# Fitting an antibody to an acidic, aromatic face of a DUF982 protein

This site on a DUF982 domain-containing protein from Aquamicrobium mixes glutamates with exposed aromatic rings along a largely helical surface. An antibody Fv has to cover the rings without stripping water from neighbouring carboxylates and leaving them unpaired.

Target: MSTRTFDSPVFVKQSSGLIQEIACLEDALEFLYEWPGERRGPIHATALRACQKAFETDYPLAAARAAFVGFAKSSRILEDITATMPWSHVTSSTAGSARGA

Starting Fv: VH: QVQLVQSGGEVKKPGASVKVSCKASGYTYGNLGISWVRQAPGQGLEWMGWIISDGGKTKYAQKVQGRVSMTIDTHTSTANMELRSLRSDDTAVYYCAKISHFPIGDILITNIDVWGQGTTVTVSS VL: DVVMTQSPLSLPVTLGQPASISCRSSQSLVLINGYTNLSWFQQRPGQSPRRLIYKVSTRASGVPDRFSGSGSGTDFTLKISRVEAEDVGVYYCMQSKGGTSTFGGGTKVEIK

Co-folded model of the target and the binder:
Amino acid sequence: MSTRTFDSPVFVKQSSGLIQEIACLEDALEFLYEWPGERRGPIHATALRACQKAFETDYPLAAARAAFVGFAKSSRILEDITATMPWSHVTSSTAGSARGA
Amino acid sequence: QVQLVQSGGEVKKPGASVKVSCKASGYTYGNLGISWVRQAPGQGLEWMGWIISDGGKTKYAQKVQGRVSMTIDTHTSTANMELRSLRSDDTAVYYCAKISHFPIGDILITNIDVWGQGTTVTVSS
Amino acid sequence: DVVMTQSPLSLPVTLGQPASISCRSSQSLVLINGYTNLSWFQQRPGQSPRRLIYKVSTRASGVPDRFSGSGSGTDFTLKISRVEAEDVGVYYCMQSKGGTSTFGGGTKVEIK
Repeated sequence: MSTRTFDSPVFVKQSSGLIQEIACLEDALEFLYEWPGERRGPIHATALRACQKAFETDYPLAAARAAFVGFAKSSRILEDITATMPWSHVTSSTAGSARGA
Repeated sequence: QVQLVQSGGEVKKPGASVKVSCKASGYTYGNLGISWVRQAPGQGLEWMGWIISDGGKTKYAQKVQGRVSMTIDTHTSTANMELRSLRSDDTAVYYCAKISHFPIGDILITNIDVWGQGTTVTVSS
Repeated sequence: DVVMTQSPLSLPVTLGQPASISCRSSQSLVLINGYTNLSWFQQRPGQSPRRLIYKVSTRASGVPDRFSGSGSGTDFTLKISRVEAEDVGVYYCMQSKGGTSTFGGGTKVEIK
């Protein structure tokens, strides 16, 4: 198992409307690097820095997760899956299904 | 979910060029990464290179360096791979594959996730 | 360039029995903080490859739990705990250290 797994995954809404699971530091880094350049601001930069620092050093994984959550909130993509869809399953998808959550 | 749809198969003569297209759908991010992999008949997989749309950064396998060019059109989310000066041993199925990527120091960490359906290129006289 | 060596080249297996595929690299694949970028792909007859395992042991979404990956440094293993008929195909390991990628030569799994 990767030692960079978050204590709990972060769920984000993809541009397609599907829900994407961010379960580990690598998932967060990939998401942040795929984020459109014209939509990158200070909160994106903070999240990217925190996640890079946690990947490269012993910077706390929980702090990197919190920074990513702040980015997801500010970008209005954060999903609270437990509050809105108690019956739906949440799994890592293979690039997200076309159907919404 | 991301889907990759490739252009149709082609028959070419030695010395010609071929251009294989790969359209990503279900993807709206601004920094698309595509890897190209080929497979000669009855043979294994051979990595050819990757391209990242941000800055047009490329890396090519040494075996095809100088004969290959890769581009991405970010407006259409379409990658193109051109292989020039074709030889009979370039006969293969050519795959595109979406990569995820991030830099750590000077190293670009890449990971192949989704594959296209493949494009058969036949080089014969 | 990193050379990836797979064994065996051909692996006939009885249905329901375990299968084990080895992959060895010519140099360590370990990057910063133990990160190791080693993946396994399955190619069923007539199909495109699909990802089974990445980061040595992380199963890709939708991959059955009978598939597992392990190893470190230069030696890596893909295991199928109980082979099913749909597992017929060629399996490839791949490394991506240093910005380039190299595939192993492949292992053909077939039902005997």

All structures here are computed, and effects on binding are inferred from those models rather than measured. Binder residues are marked HC (heavy chain) or LC (light chain) and numbered sequentially along each chain. The reference is the best design so far, initially the starting Fv.

## Design 1: HC F102W + LC Y35N

The binder with HC F102W + LC Y35N is predicted to fall far short of the reference. HC Phe102 originally lies against target Glu26, Leu29, Glu30, Tyr33 and Phe55, with LC Tyr35 sharing Glu26 and Phe55. The variant cannot be placed reliably. An indole may crowd this patch, or asparagine may cover too little of it.

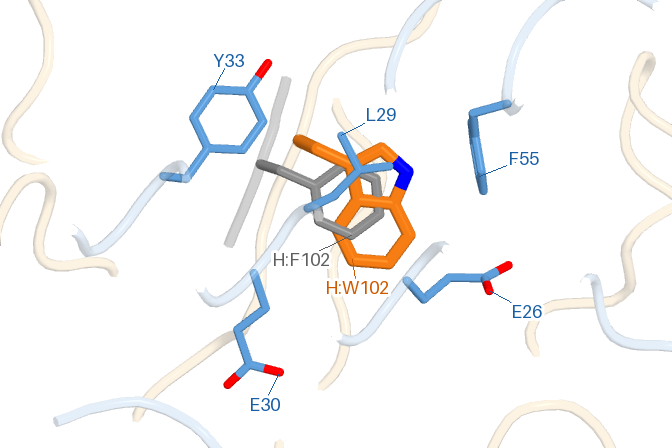
HC F102W, with the old side chain gray, the new one orange, and target Glu26, Leu29, Glu30, Tyr33 and Phe55 blue. The close-ups each come from a single predicted structure, whose polar contacts are dashed; the description keeps to bonds found in a majority of the models.

## Design 2: HC Y29W + HC I104R

For HC Y29W + HC I104R, the predicted change in binding is a large decrease. In the reference, HC Tyr29 grazes target Gln14, Ser15, Phe31 and Glu34, while HC Ile104 rests on target Phe55 and Glu56. Arginine could in principle pair with that glutamate, but it sacrifices a compact hydrophobic group. No dependable complex emerges, and either mutation could be responsible.

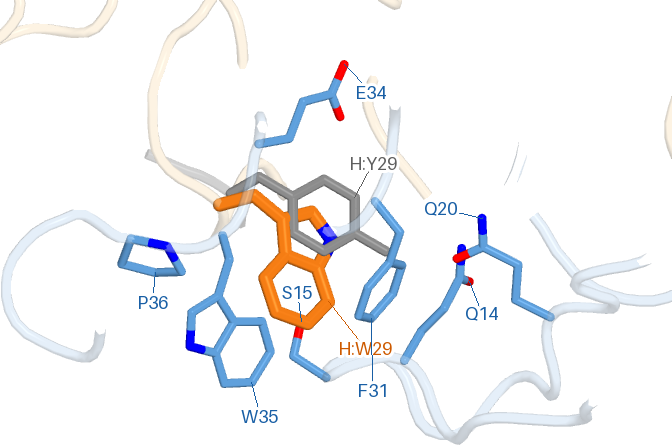
HC Y29W among target residues including Gln14, Ser15, Phe31 and Glu34.

## Design 3: LC I32D + LC Y35R

The LC I32D + LC Y35R variant is expected to bind much worse. Both original side chains cover target Phe55, and LC Ile32 also meets target Glu56. The new arrangement is uncertain, but charged groups probably cover the ring poorly, and aspartate may repel the glutamate.

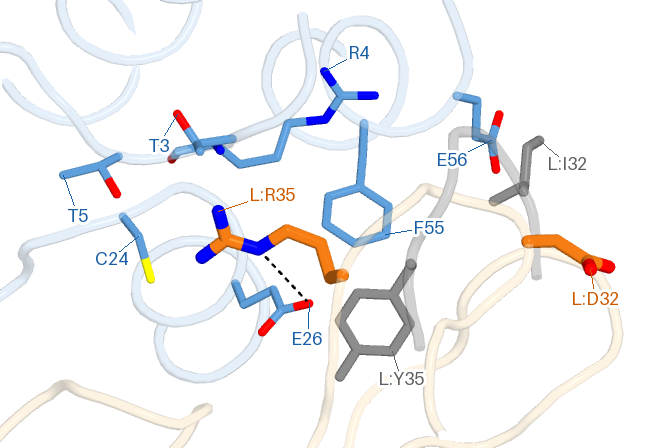
LC I32D + LC Y35R near target Arg4, Glu26, Phe55 and Glu56.

## Design 4: HC I99P

With HC I99P, the binder trails the reference badly in predicted binding. HC Ile99 only brushes target Glu34, yet the variant has no trustworthy placement. Proline removes a backbone NH and restricts torsion, so it may distort CDR-H3.

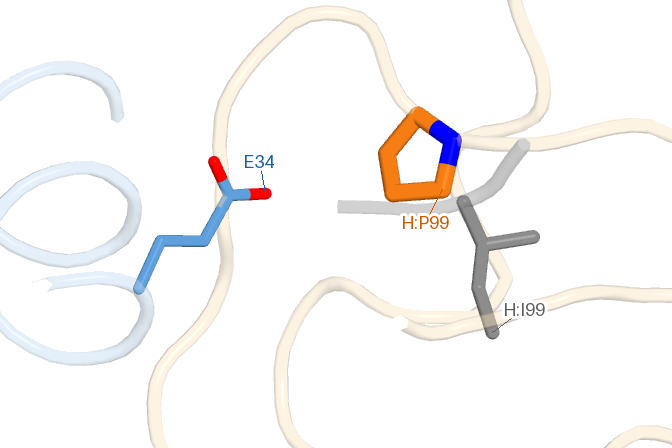
HC I99P, laid onto the earlier design's pose, beside target Glu34.

## Design 5: HC V114I + LC Y35L

Computed binding decreases for HC V114I + LC Y35L. HC Val114 has no persistent target contact, whereas LC Tyr35 lies against target Glu26 and Phe55. The model leaves the new contacts unresolved. Leucine is hydrophobic but lacks tyrosine's flat face and hydroxyl, making it the likelier cause.

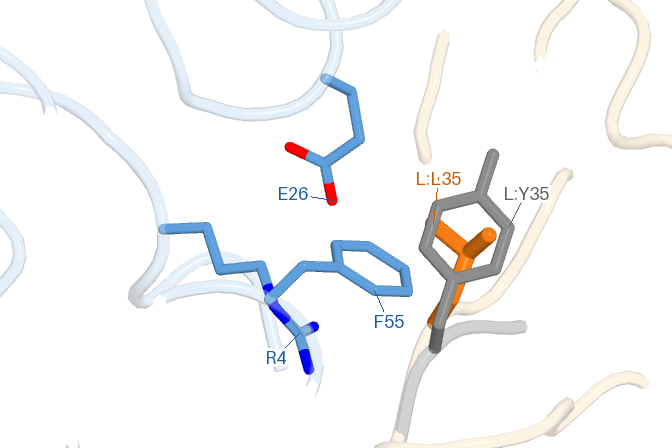
LC Y35L with target Arg4, Glu26 and Phe55.

## Design 6: HC D113S + LC A60S

Here the HC D113S + LC A60S variant is predicted to bind better, and both mutations enter the reference. Neither position, in CDR-H3 and CDR-L2 respectively, steadily touches the target before or after, so direct contacts do not explain the gain. Shedding a negative charge may help against an acidic surface.

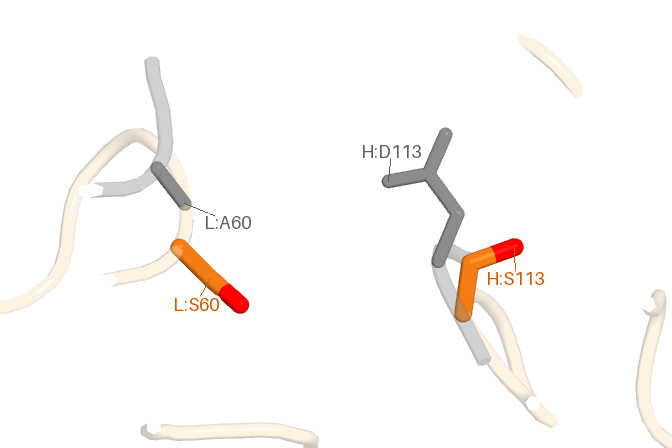
HC D113S + LC A60S, with no target residue close enough to draw.

## Design 7: HC F102W + LC N33D

The binder carrying HC F102W + LC N33D is expected to underperform the reference severely. LC Asn33 hydrogen-bonds to the backbone of target Phe55 and Glu56, and through its own backbone to target Arg4. Aspartate lacks the amide's hydrogen-bond donor, while tryptophan again enlarges the closely surrounded HC Phe102. Either could explain why no convincing complex is found.

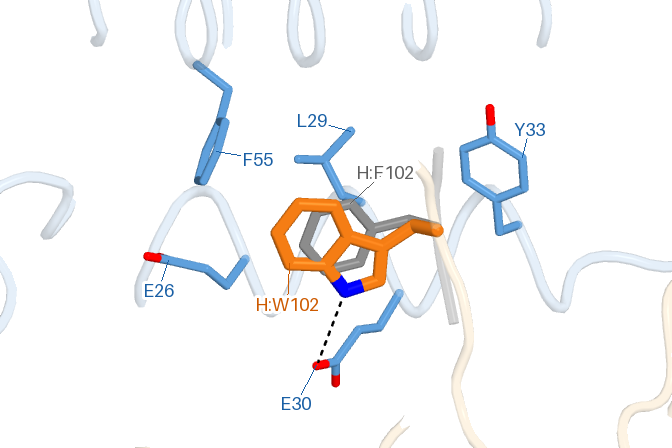
HC F102W against target Glu26, Leu29, Glu30, Tyr33 and Phe55.

## Design 8: HC Y27K + LC Y35L

The modelled effect of HC Y27K + LC Y35L is a steep drop in binding. HC Tyr27 makes no lasting target contact, and the variant's position is uncertain. Leucine at LC 35 has now fared poorly with two different partners, suggesting that target Glu26 and Phe55 are better served by tyrosine.

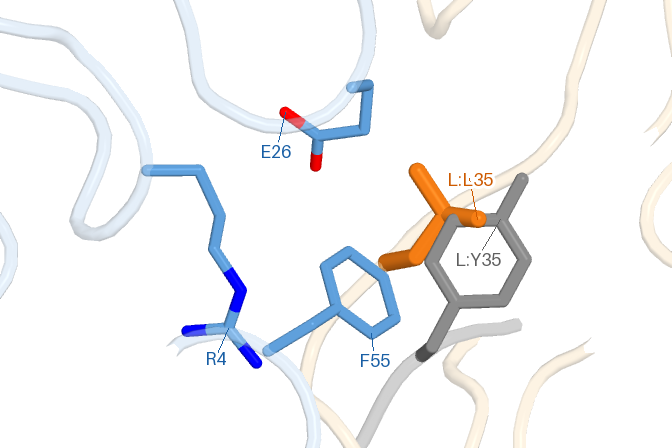
LC Y35L beside target Arg4, Glu26 and Phe55.

## Design 9: HC D54I + LC Y35M

As for the HC D54I + LC Y35M variant, it is predicted to bind far worse. HC Asp54 forms a salt bridge with target Arg40 that isoleucine cannot make, and methionine substitutes a flexible chain for the ring beside target Phe55. Both losses are plausible causes, though the new geometry is unreliable.

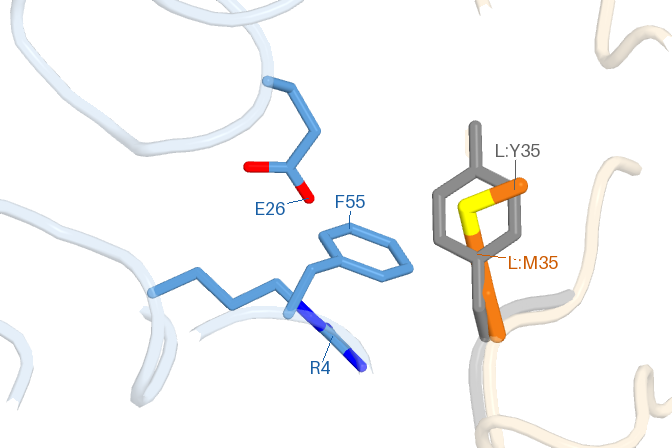
LC Y35M, laid onto the earlier design's pose, with target Arg4, Glu26 and Phe55.

## Design 10: HC F102Y

The binder with HC F102Y is predicted to outbind the reference, and replaces it. Tyrosine keeps the packing against target Leu29, Glu30 and Tyr33 but gives up Glu26 and Phe55. Those contacts do not account for the improvement, although a hydroxyl may suit the partly polar surroundings.

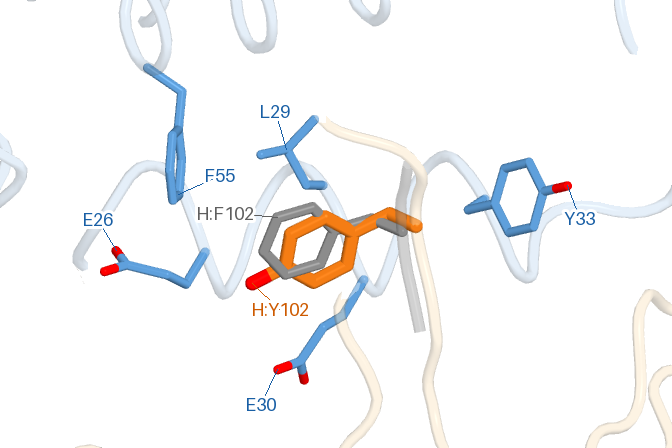
HC F102Y with target Glu26, Leu29, Glu30, Tyr33 and Phe55.

## Design 11: HC S100H + LC I32R

For HC S100H + LC I32R, computed binding falls sharply. Histidine retains serine's packing against target Glu30 and adds a hydrogen bond to it, and contacts appear elsewhere with target Met1, Tyr33 and Glu34. However, LC Arg32 merely skims target Glu56, where isoleucine covered both Phe55 and Glu56. LC Asn33 also loses its bond to the target Glu56 backbone, and LC Tyr35 leaves target Arg4. Loosening CDR-L1 seems to outweigh the gains.

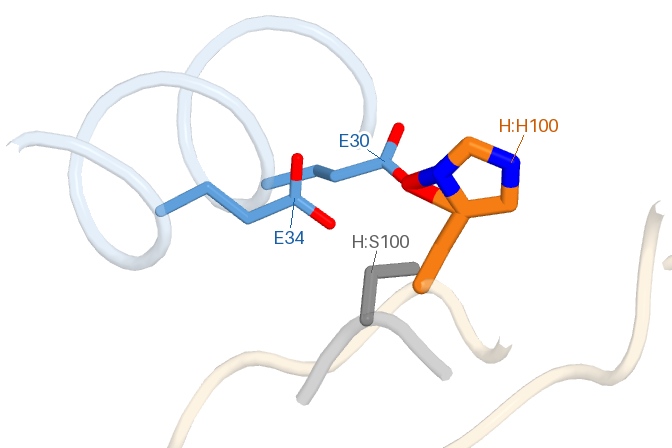
HC S100H beside target Glu30 and Glu34.

## Design 12: HC I104M

With the HC I104M variant, the expectation is much weaker binding. HC Ile104 fits against target Gln52, Phe55 and Glu56, whereas methionine yields no credible docking. Both are hydrophobic and similar in size, so isoleucine's branched shape probably matters.

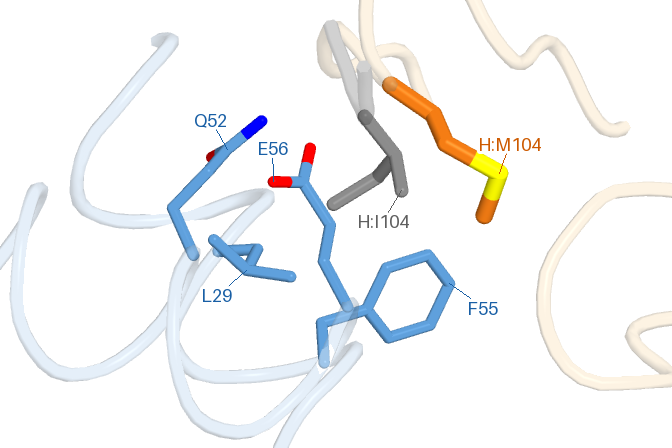
HC I104M with target Leu29, Gln52, Phe55 and Glu56.

## Design 13: HC S100D + LC Y35W

The binder with HC S100D + LC Y35W lags far behind the reference in predicted binding. HC Ser100 sits against target Glu30, where aspartate would bring like charges together. LC Tyr35 touches target Arg4, Glu26 and Phe55, where tryptophan may be too bulky. The modelled complex is too uncertain to separate these explanations.

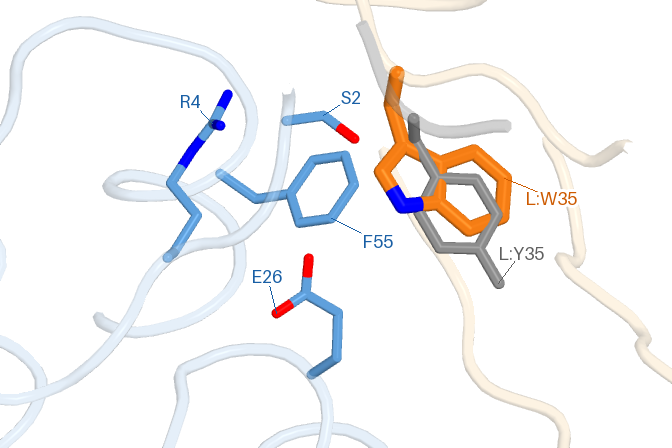
LC Y35W among target Ser2, Arg4, Glu26 and Phe55.

## Design 14: HC H101A + HC Y102F

The predicted change for HC H101A + HC Y102F is a large increase in binding, and both are carried forward. HC Ala101 packs against target Tyr33, which histidine only grazed. The restored HC Phe102 regains target Glu26 and Phe55, keeps Leu29 and Glu30, and releases Tyr33. Elsewhere, HC Ile52 reaches target Tyr33, HC Asn31 makes a backbone-to-backbone hydrogen bond with target Glu34, and HC Asp54 bonds to the backbone of target Gly37.

This sequence differs from design 6 only by HC H101A, so alanine accounts for the advance over that design, perhaps by letting the heavy chain settle closer.

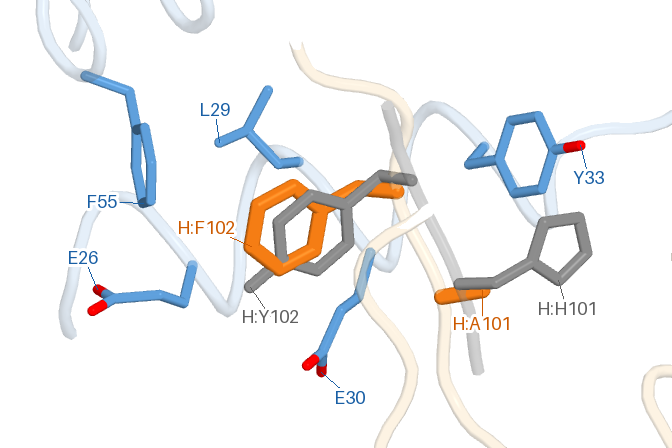
HC H101A + HC Y102F with target Glu26, Leu29, Glu30, Tyr33 and Phe55.

## Design 15: HC A101H + LC G34D

The HC A101H + LC G34D variant is modelled as binding far worse. Histidine only brushes target Glu30 and Tyr33. HC Ile52 loses target Tyr33, and HC Asp54 loses target Gly37 and Arg40. A hydrogen bond from HC Ser100 to target Glu30 and HC Phe102 packing against target Tyr33 apparently do not compensate. LC position 34 has marginal contact with target Arg4 either way, so histidine is the likelier cause, though the added charge may contribute.

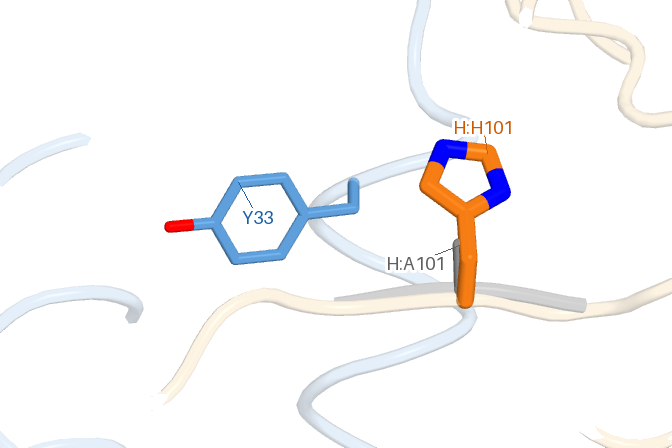
HC A101H beside target Tyr33.

## The resulting Fv: HC H101A + HC D113S + LC A60S

Design 14 is the best overall, with a confidently modelled interface and far better predicted binding than the start.

Final Fv: VH: QVQLVQSGGEVKKPGASVKVSCKASGYTYGNLGISWVRQAPGQGLEWMGWIISDGGKTKYAQKVQGRVSMTIDTHTSTANMELRSLRSDDTAVYYCAKISAFPIGDILITNISVWGQGTTVTVSS VL: DVVMTQSPLSLPVTLGQPASISCRSSQSLVLINGYTNLSWFQQRPGQSPRRLIYKVSTRSSGVPDRFSGSGSGTDFTLKISRVEAEDVGVYYCMQSKGGTSTFGGGTKVEIK

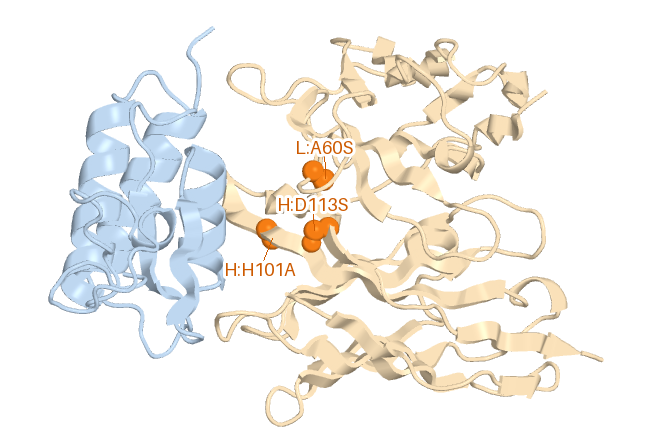
The final complex, with the target pale blue, the binder pale orange and side chains that differ from the start as orange spheres.

## What this target wants

The predictions favor close, shape-matched cover of two target rings. Target Phe55 is surrounded by the aromatic HC Phe102 and LC Tyr35 and the branched HC Ile104, HC Ile109 and LC Ile32. Target Tyr33 meets HC Ile52, Pro103 and Leu108, with a small alanine favored at HC 101. Tyrosine beats phenylalanine at HC 102 beside HC His101, but is untested beside alanine.

Polar partners border this core. HC Lys98 and LC Lys55 pair with target Glu34 and Glu26 respectively, HC Asp54 pairs with target Arg40, and HC Asn31 and LC Asn33 bond to the target backbone. Serines at HC 113 and LC 60 are favored as a pair.

The models argue against proline at HC 99 and methionine at HC 104. On the less direct evidence of paired mutations, they also disfavor tryptophan at HC 102, replacing LC Tyr35, charging the isoleucines around target Phe55, and placing carboxylates beside the target's glutamates.